Interface edits in a nanobody designed against a gamma-butyrobetaine hydroxylase-like domain

The starting design is a 124-residue nanobody that lays its CDR3 loop along a strand of its target, a gamma-butyrobetaine hydroxylase-like N-terminal domain-containing protein. All structures and binding outcomes described here are computed, and none has been tested by experiment.

Target sequence: MKPPRELRVSSDRSDMIVSFPEQEPVALSAEFLRVVSPSAEVQGHSPDQRITVPGKRRVTIARVEPVGNYAVRIVFSDGHQSGIYTWVYLHELVTKKDEKWQGYLDELKEKGLSRGD

Starting design: QVQLVESGGGLVQAGGSLRLSCAASGFASSNVWMAWFRRAPGKEREFVAAISSDGRTTFYTDSVKGRFTISRDHAKNTVSLQMNSLRPEDTAVYYCAALEVIRTPDTIRFTLYWGQGTRVTVSA

A model of the two together, with the target as the first chain:
């Protein structure tokens, strides 16, 4: 998987704009990135252990740090920094953004959880 | 212009060793991850090893762990792959690769560069 050409954090730090080669830039919100984090905190150690993370409506991106030739680590304003976002995963997030976001909202509703204030 | 030039390939018998080198130049940034990839006959190019810009962090594919060592000399702008206990399945064209990372306060840009490759043949 080729790396993105550019990752840009918006001025209010609430979005990361991902630009893959030969594709239009796509904004991924910090909240979205946080709740789909590829970390053990969110994904568990197996697919059936994945959790629905509530209360991240106001989270922002503090830092984005390269990892090897294949990924970035995202540090969030809530202190979460254990997610390693590979180029493959970022591309999946970009292409399936609306589907994954709606699924998260549906999960919140089903579980009586909220995005918070 | 960024240039990556590999050397050190050749023919070696199984159990032998080779050291590949990659001379790198022309980067606009000091934040460059270096890597080796290989392509065996009839196969896709696969990751072998990578090393961070400061030389402190390395990664290896499982099939080469304990046999291959990636290192870099930042002063000479070279990256090397010491390949020990070579096996016939290590036969491939080995490519040096670089991921140049350019940061501004709100942006990270990535550019991937490839060398032309150096052939390694391991005879049984």
């Amino acid at each position: 998987m080729k790396p993105p050409r550019e990752l840009r954090v918006s001025s209010d730090r609430s979005d990361m704009i991902v630009s893959f080669p030969e594709q239009e830039p796509v904004a991924l919100s910090a909240e979205f990135l946080r709740v789909v984090s590829p970390s053990a905190e969110v994904q568990g150690h197996s697919p059936d252990q994945r959790i629905t993370v509530p209360g991240k409506r106001r989270v922002t991106i503090a830092r984005v740090e390269p990892v090897g030739n294949y990924a970035v680590r995202i540090v969030f304003s809530d202190g979460h920094q254990s997610g390693i976002y590979t180029w493959v995963y970022l591309h999946e997030l970009v292409t399936k953004k609306d589907e994954k976001w709606q699924g998260y909202l549906d999960e919140l509703k089903e579980k009586g959880l909220s995005r918070g204030d | 212009q960024v240039q990556l030039v590999e050397s050190g390939g050749g023919l070696v018998q199984a159990g032998g060793s080779l050291r590949l080198s990659c001379a790198a130049s022309g980067f606009a940034s000091s934040n460059v991850w270096m890597a080796w990839f290989r392509r065996a006959p009839g196969k896709e190019r696969e990751f072998v090893a990578a090393i961070s810009s400061d030389g402190r962090t390395t990664f290896y594919t499982d099939s080469v762990k304990g046999r291959f060592t990636i290192s870099r000399d930042h002063a000479k702008n070279t990256v090397s792959l010491q390949m020990n206990s070579l096996r016939p399945e290590d036969t491939a064209v080995y490519y040096c690769a670089a991921l140049e990372v350019i940061r501004t306060p709100d942006t990270i840009r990535f550019t991937l560069y490839w060398g032309q490759g150096t052939r390694v043949t391991v005879s049984a």

Residues are numbered sequentially along each chain, without an antibody numbering scheme. Binder Asp106, Ile108 and Phe110 form backbone hydrogen bonds with target Val9, Leu7 and Arg5, respectively. The Phe110 ring lies among target Pro3, Pro4, Leu7, Pro66, Val72 and Trp87, and binder Arg109 forms a salt bridge with target Glu6. Nearby, binder Trp33, Ala35, Leu99 and Val101 cover the target stretch from Pro66 to Asn69.

Trial 1 assesses L99P, in CDR3, and the variant is predicted to bind less strongly than the starting design. Leu99 rests against target Pro3 and Asn69, whereas the proline variant cannot be placed reliably on the target. Proline shortens the side chain and restricts the backbone, and either change could unsettle the loop. The starting design remains the current lead.

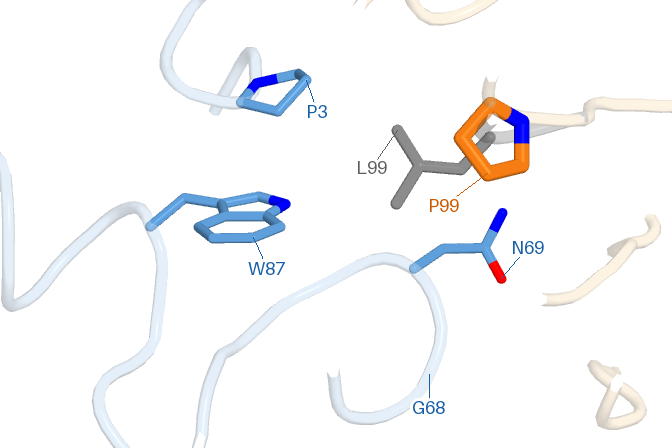
L99P is overlaid on the earlier pose near target Pro3, Asn69 and Trp87, with the old side chain gray, the new one orange and target residues blue. These views use one predicted model apiece and draw its polar contacts as dashes; some don't hold up in repeat predictions, and the text doesn't count them.

In trial 2, the W33Q variant is a stronger predicted binder than the current lead. In CDR1, Trp33 lies against target Val67 and Gly68, while the smaller, polar glutamine only grazes the stretch from Pro66 to Asn69. These contacts do not explain the gain. W33Q is carried forward.

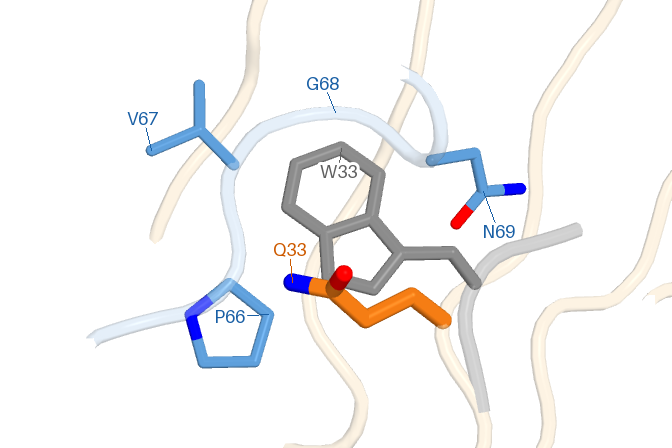
W33Q is shown beside target Pro66, Val67, Gly68 and Asn69.

In trial 3, the binder carrying T107R is computed to bind comparably to the current lead. Thr107 touches target Glu6. Arginine adds a salt bridge to that residue but also presses against the like-charged target Arg8, so attraction and repulsion may cancel. Threonine stays.

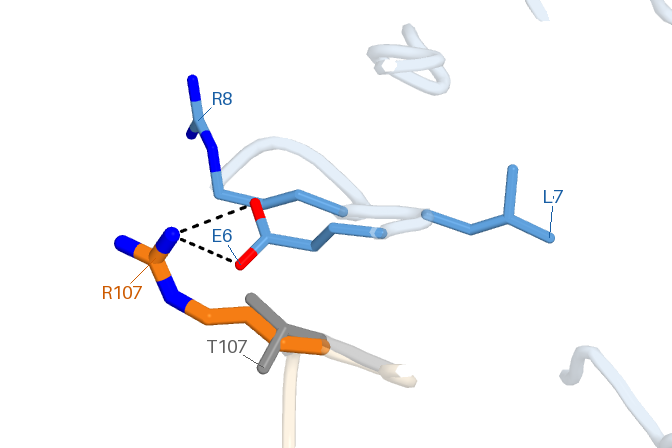
T107R is shown with target Glu6, Leu7 and Arg8.

Trial 4 tests L112W, and predicted binding is far weaker than for the current lead. Leu112 sits against target Pro3, and with tryptophan there no dependable complex emerges. The indole may be too bulky for this end of CDR3, and the edit is dropped.

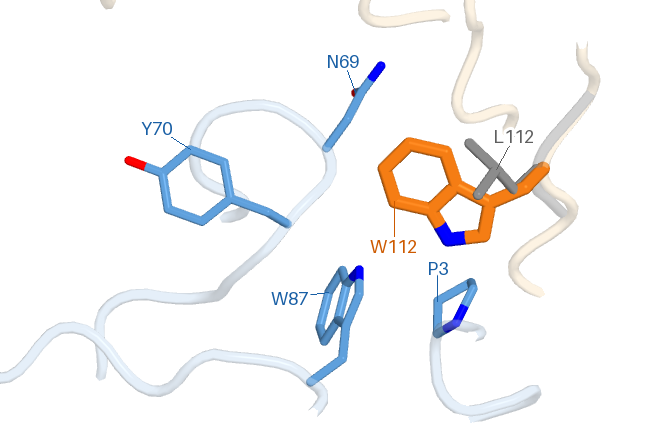
L112W is overlaid on the earlier pose near target Pro3, Asn69, Tyr70 and Trp87.

The variant in trial 5, with F59R and L99Y, is a weaker predicted binder than the current lead. Phe59 in CDR2 covers target Val67 and Gly68, whereas arginine merely brushes Asn69. Tyr99 keeps the leucine's contacts with target Pro3 and Asn69. Binder Gln33 and Ile108 gain contacts, but Ala35, Phe110 and Leu112 part from target Asn69, Pro66 and Pro3, respectively. Lost nonpolar packing is a plausible cause, although the edits cannot be judged separately. Neither is kept.

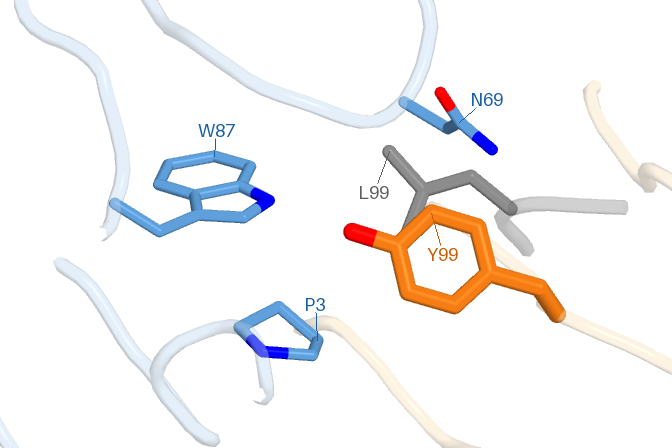
L99Y is shown with target Pro3, Asn69 and Trp87.

In trial 6, the binder carrying F59S and L99S compares very unfavorably with the current lead in computed binding. Small, polar serines replace the side chains that covered target Val67, Gly68, Pro3 and Asn69, and the binder's placement becomes uncertain. This suggests that at least one of these positions needs hydrophobic bulk, and both edits are discarded.

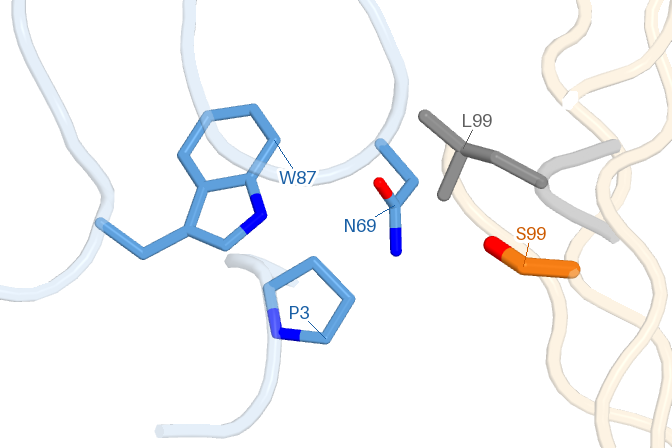
L99S is shown with target Pro3, Asn69 and Trp87.

Trial 7 assesses I108D, and the variant is predicted to bind far more strongly than the current lead. Ile108 pairs with the backbone of target Leu7 and touches Val64. Asp108 instead pairs with target Val9, lies against it and forms a salt bridge with Arg13. The pose shifts as CDR3 slides by two residues along the target strand: binder Asp106 releases Val9, Phe110 now pairs with Leu7, and Leu112 with Arg5. Binder Leu99 trades target Asn69 for Pro66, Thr107 leaves target Glu6, and framework Phe37 and Glu44 reach target Met1. The new charge pair probably favors this register, so the gain may belong to the whole rearrangement. I108D joins W33Q in the current lead.

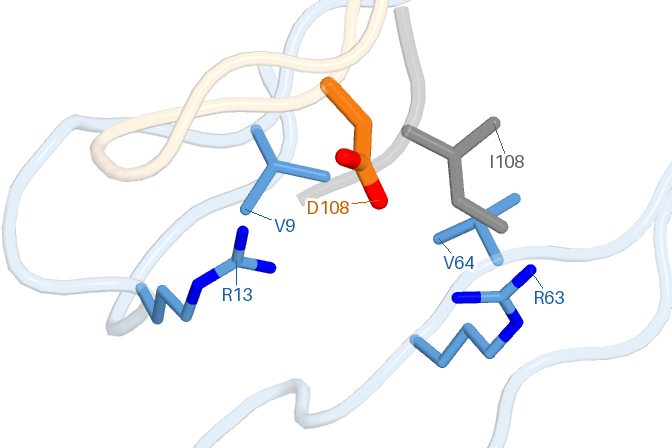
I108D is shown with target Val9, Arg13, Arg63 and Val64, with the old binder overlaid on the new pose.

In trial 8, the variant with D106N and T111S is a weaker predicted binder than the current lead. Before and after, binder position 106 only skims target Ser10, Ser11 and Arg13, and position 111 skims Arg5 and Glu6. The losses lie elsewhere, as binder Phe37, Phe47 and Ala50 leave target Met1, Tyr70 and Gly68. Removing a negative charge near Arg13 might contribute, but the local contacts offer no clear explanation. Both edits are set aside.

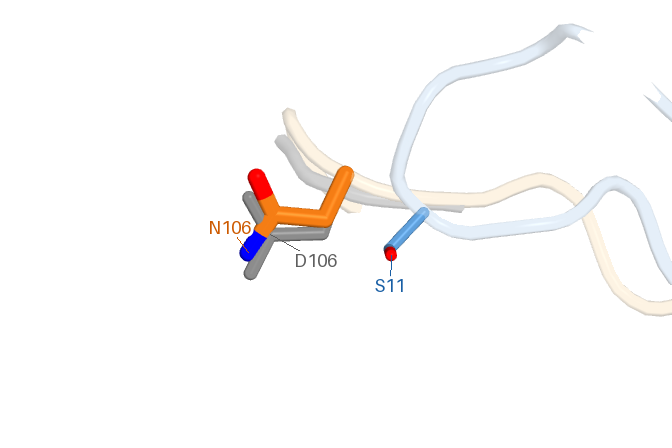
D106N is shown beside target Ser11.

In trial 9, the binder carrying L112E fares far worse than the current lead in computed binding. In the shifted pose, Leu112 leans on target Trp87. Glutamate keeps the backbone bond to target Arg5 but touches Pro3 instead of Trp87. Binder Phe37 also loses target Met1, and binder Arg103 its salt bridge to Glu65. A carboxylate is probably costly in such nonpolar surroundings, and leucine stays.

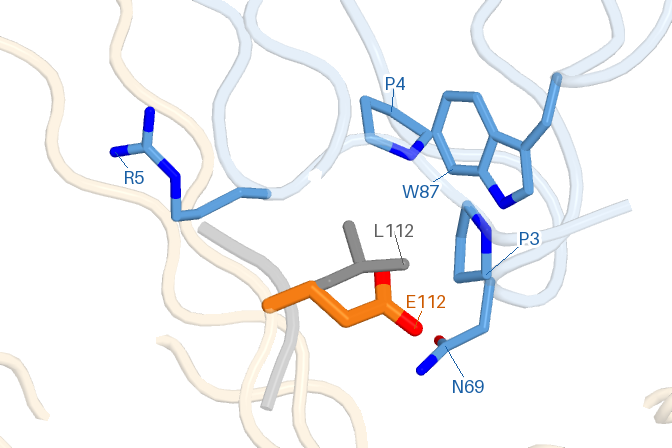
L112E is shown with target Pro3, Arg5, Asn69 and Trp87.

Trial 10 tests A35D with A97L, and predicted binding falls far below that of the current lead. Binder Ala35 sits against target Asn69, which Ala97 scarcely reaches, and the variant has no trustworthy pose. Added charge or bulk may disturb this close approach or the nanobody's own fold, but neither edit is isolated. The alanines are retained.

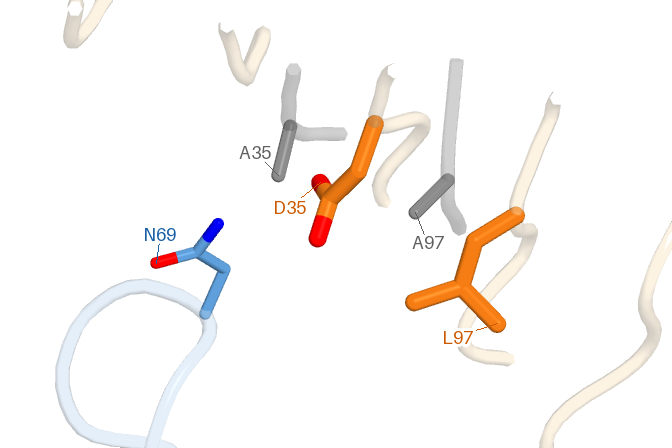
A35D and A97L are shown beside target Asn69.

The A98K variant of trial 11 is a much weaker predicted binder than the current lead. Ala98 has only marginal contact with target Asn69, yet lysine leaves the complex poorly defined. Lost contact hardly explains this, and a large side chain may instead distort the base of CDR3. The edit is rejected.

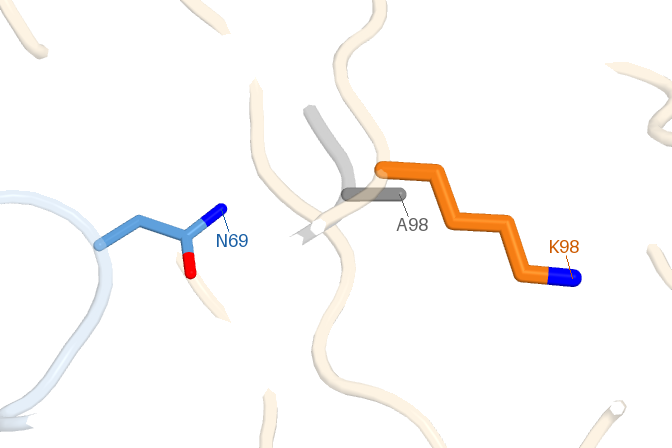
A98K is shown beside target Asn69.

In trial 12, the binder carrying Q33W and F110L compares favorably with the current lead in computed binding. Gln33 touches target Gly68, and the restored tryptophan adds contact with Pro66 and a hydrogen bond from its backbone to Asn69. Leu110 keeps the backbone pairing with target Leu7 and the contacts with Val64 and Pro66, but lacks the phenylalanine's packing against Leu7. Binder Ala50 and Leu99 gain target Asn69 and Val101 gains Pro66, while binder Arg103 loses its salt bridge and Leu112 leaves target Trp87. A closer fit around Pro66 to Asn69 may explain the result, though neither edit can take sole credit. Both are carried forward.

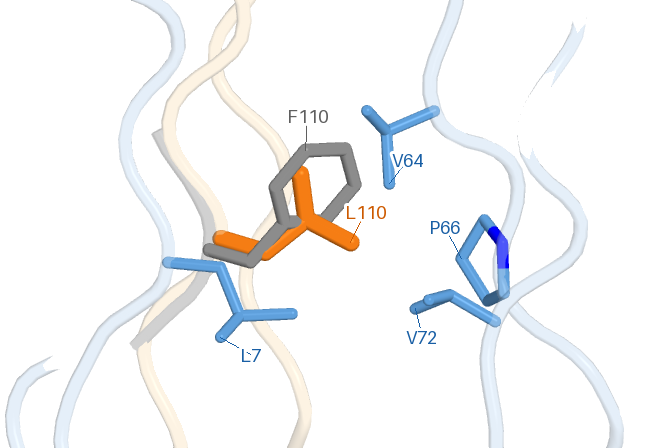
F110L is shown with target Leu7, Val64, Pro66 and Val72.

Trial 13 assesses A98F with L99Y, and the variant is predicted to bind far less strongly than the current lead. Where Ala98 grazed target Asn69, phenylalanine makes no lasting contact. Tyr99 keeps target Asn69 and Trp87 but loses Pro66. Binder Trp33 and Glu44 lose their hydrogen bonds to the target, and Phe47 moves from target Tyr70 to Asn69. Crowding at the base of CDR3 would fit both this result and A98K. Neither edit is kept.

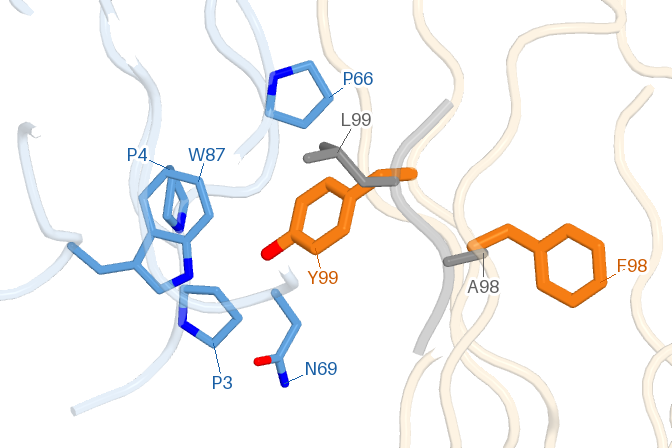
L99Y and A98F are shown with target Pro3, Pro66, Asn69 and Trp87.

In trial 14, the W33S variant is about the same as the current lead in predicted binding. Serine gives up the tryptophan's packing against target Pro66 and Gly68, but keeps the backbone bond to Asn69 and adds a side-chain hydrogen bond to it. That bond may offset the lost packing, which extends to binder Ala50, Phe59 and Arg109. Trp33 remains in place.

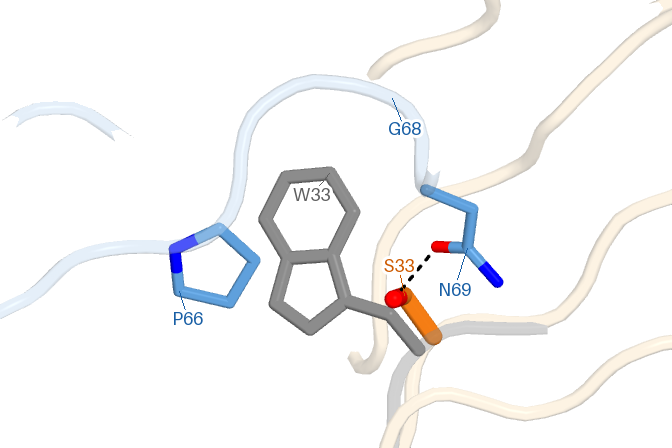
W33S is shown with target Pro66, Gly68 and Asn69.

In trial 15, the binder carrying L112Y is computed to bind less well than the current lead. Tyrosine keeps the leucine's contacts with target Pro3 and Arg5, reaches Trp87 and forms hydrogen bonds with Asn69. However, binder Trp33 and Leu99 lose their hold on Asn69, and Phe59 leaves target Val67. The larger ring appears to gain its contacts at its neighbors' expense, and it is not adopted.

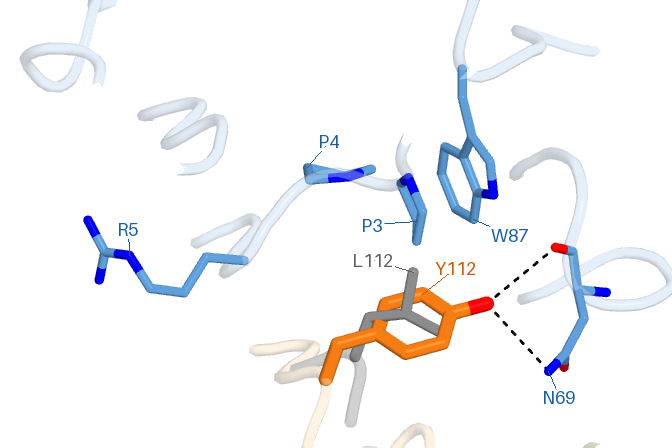
L112Y is shown with target Pro3, Arg5, Asn69 and Trp87.

The best design overall is that of trial 12. Because position 33 has returned to tryptophan, it differs from the start only by I108D and F110L. Its interface is modelled with confidence, and it is predicted to bind far more strongly than the starting design.

Final design: QVQLVESGGGLVQAGGSLRLSCAASGFASSNVWMAWFRRAPGKEREFVAAISSDGRTTFYTDSVKGRFTISRDHAKNTVSLQMNSLRPEDTAVYYCAALEVIRTPDTDRLTLYWGQGTRVTVSA

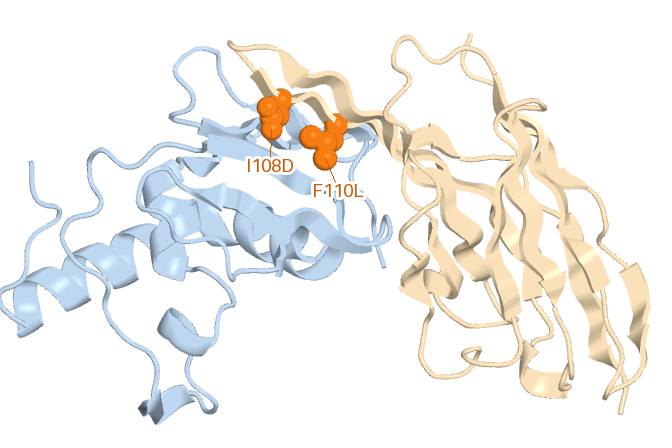
The final complex is shown with the target pale blue, the binder pale orange, and the side chains from I108D and F110L as orange spheres.

The predictions favor a binder whose CDR3 pairs with target Val9, Leu7 and Arg5 through positions 108, 110 and 112, with aspartate at 108 to meet target Arg13. They favor moderate hydrophobic side chains around that strand: leucine at 110 against target Val64 and Pro66, at 112 against Pro3, and at 99 against Pro66, Asn69 and Trp87. Paired edits also support, less directly, keeping binder Phe59 over target Val67 and Gly68, Asp106 and Thr111 in CDR3, and alanine at 35 and 97. Binder position 33 is more permissive, accepting tryptophan or serine in the final pose. The changes to avoid are large side chains at 98, aromatic or acidic ones at 112, and proline at 99, where serine and tyrosine are also doubtful.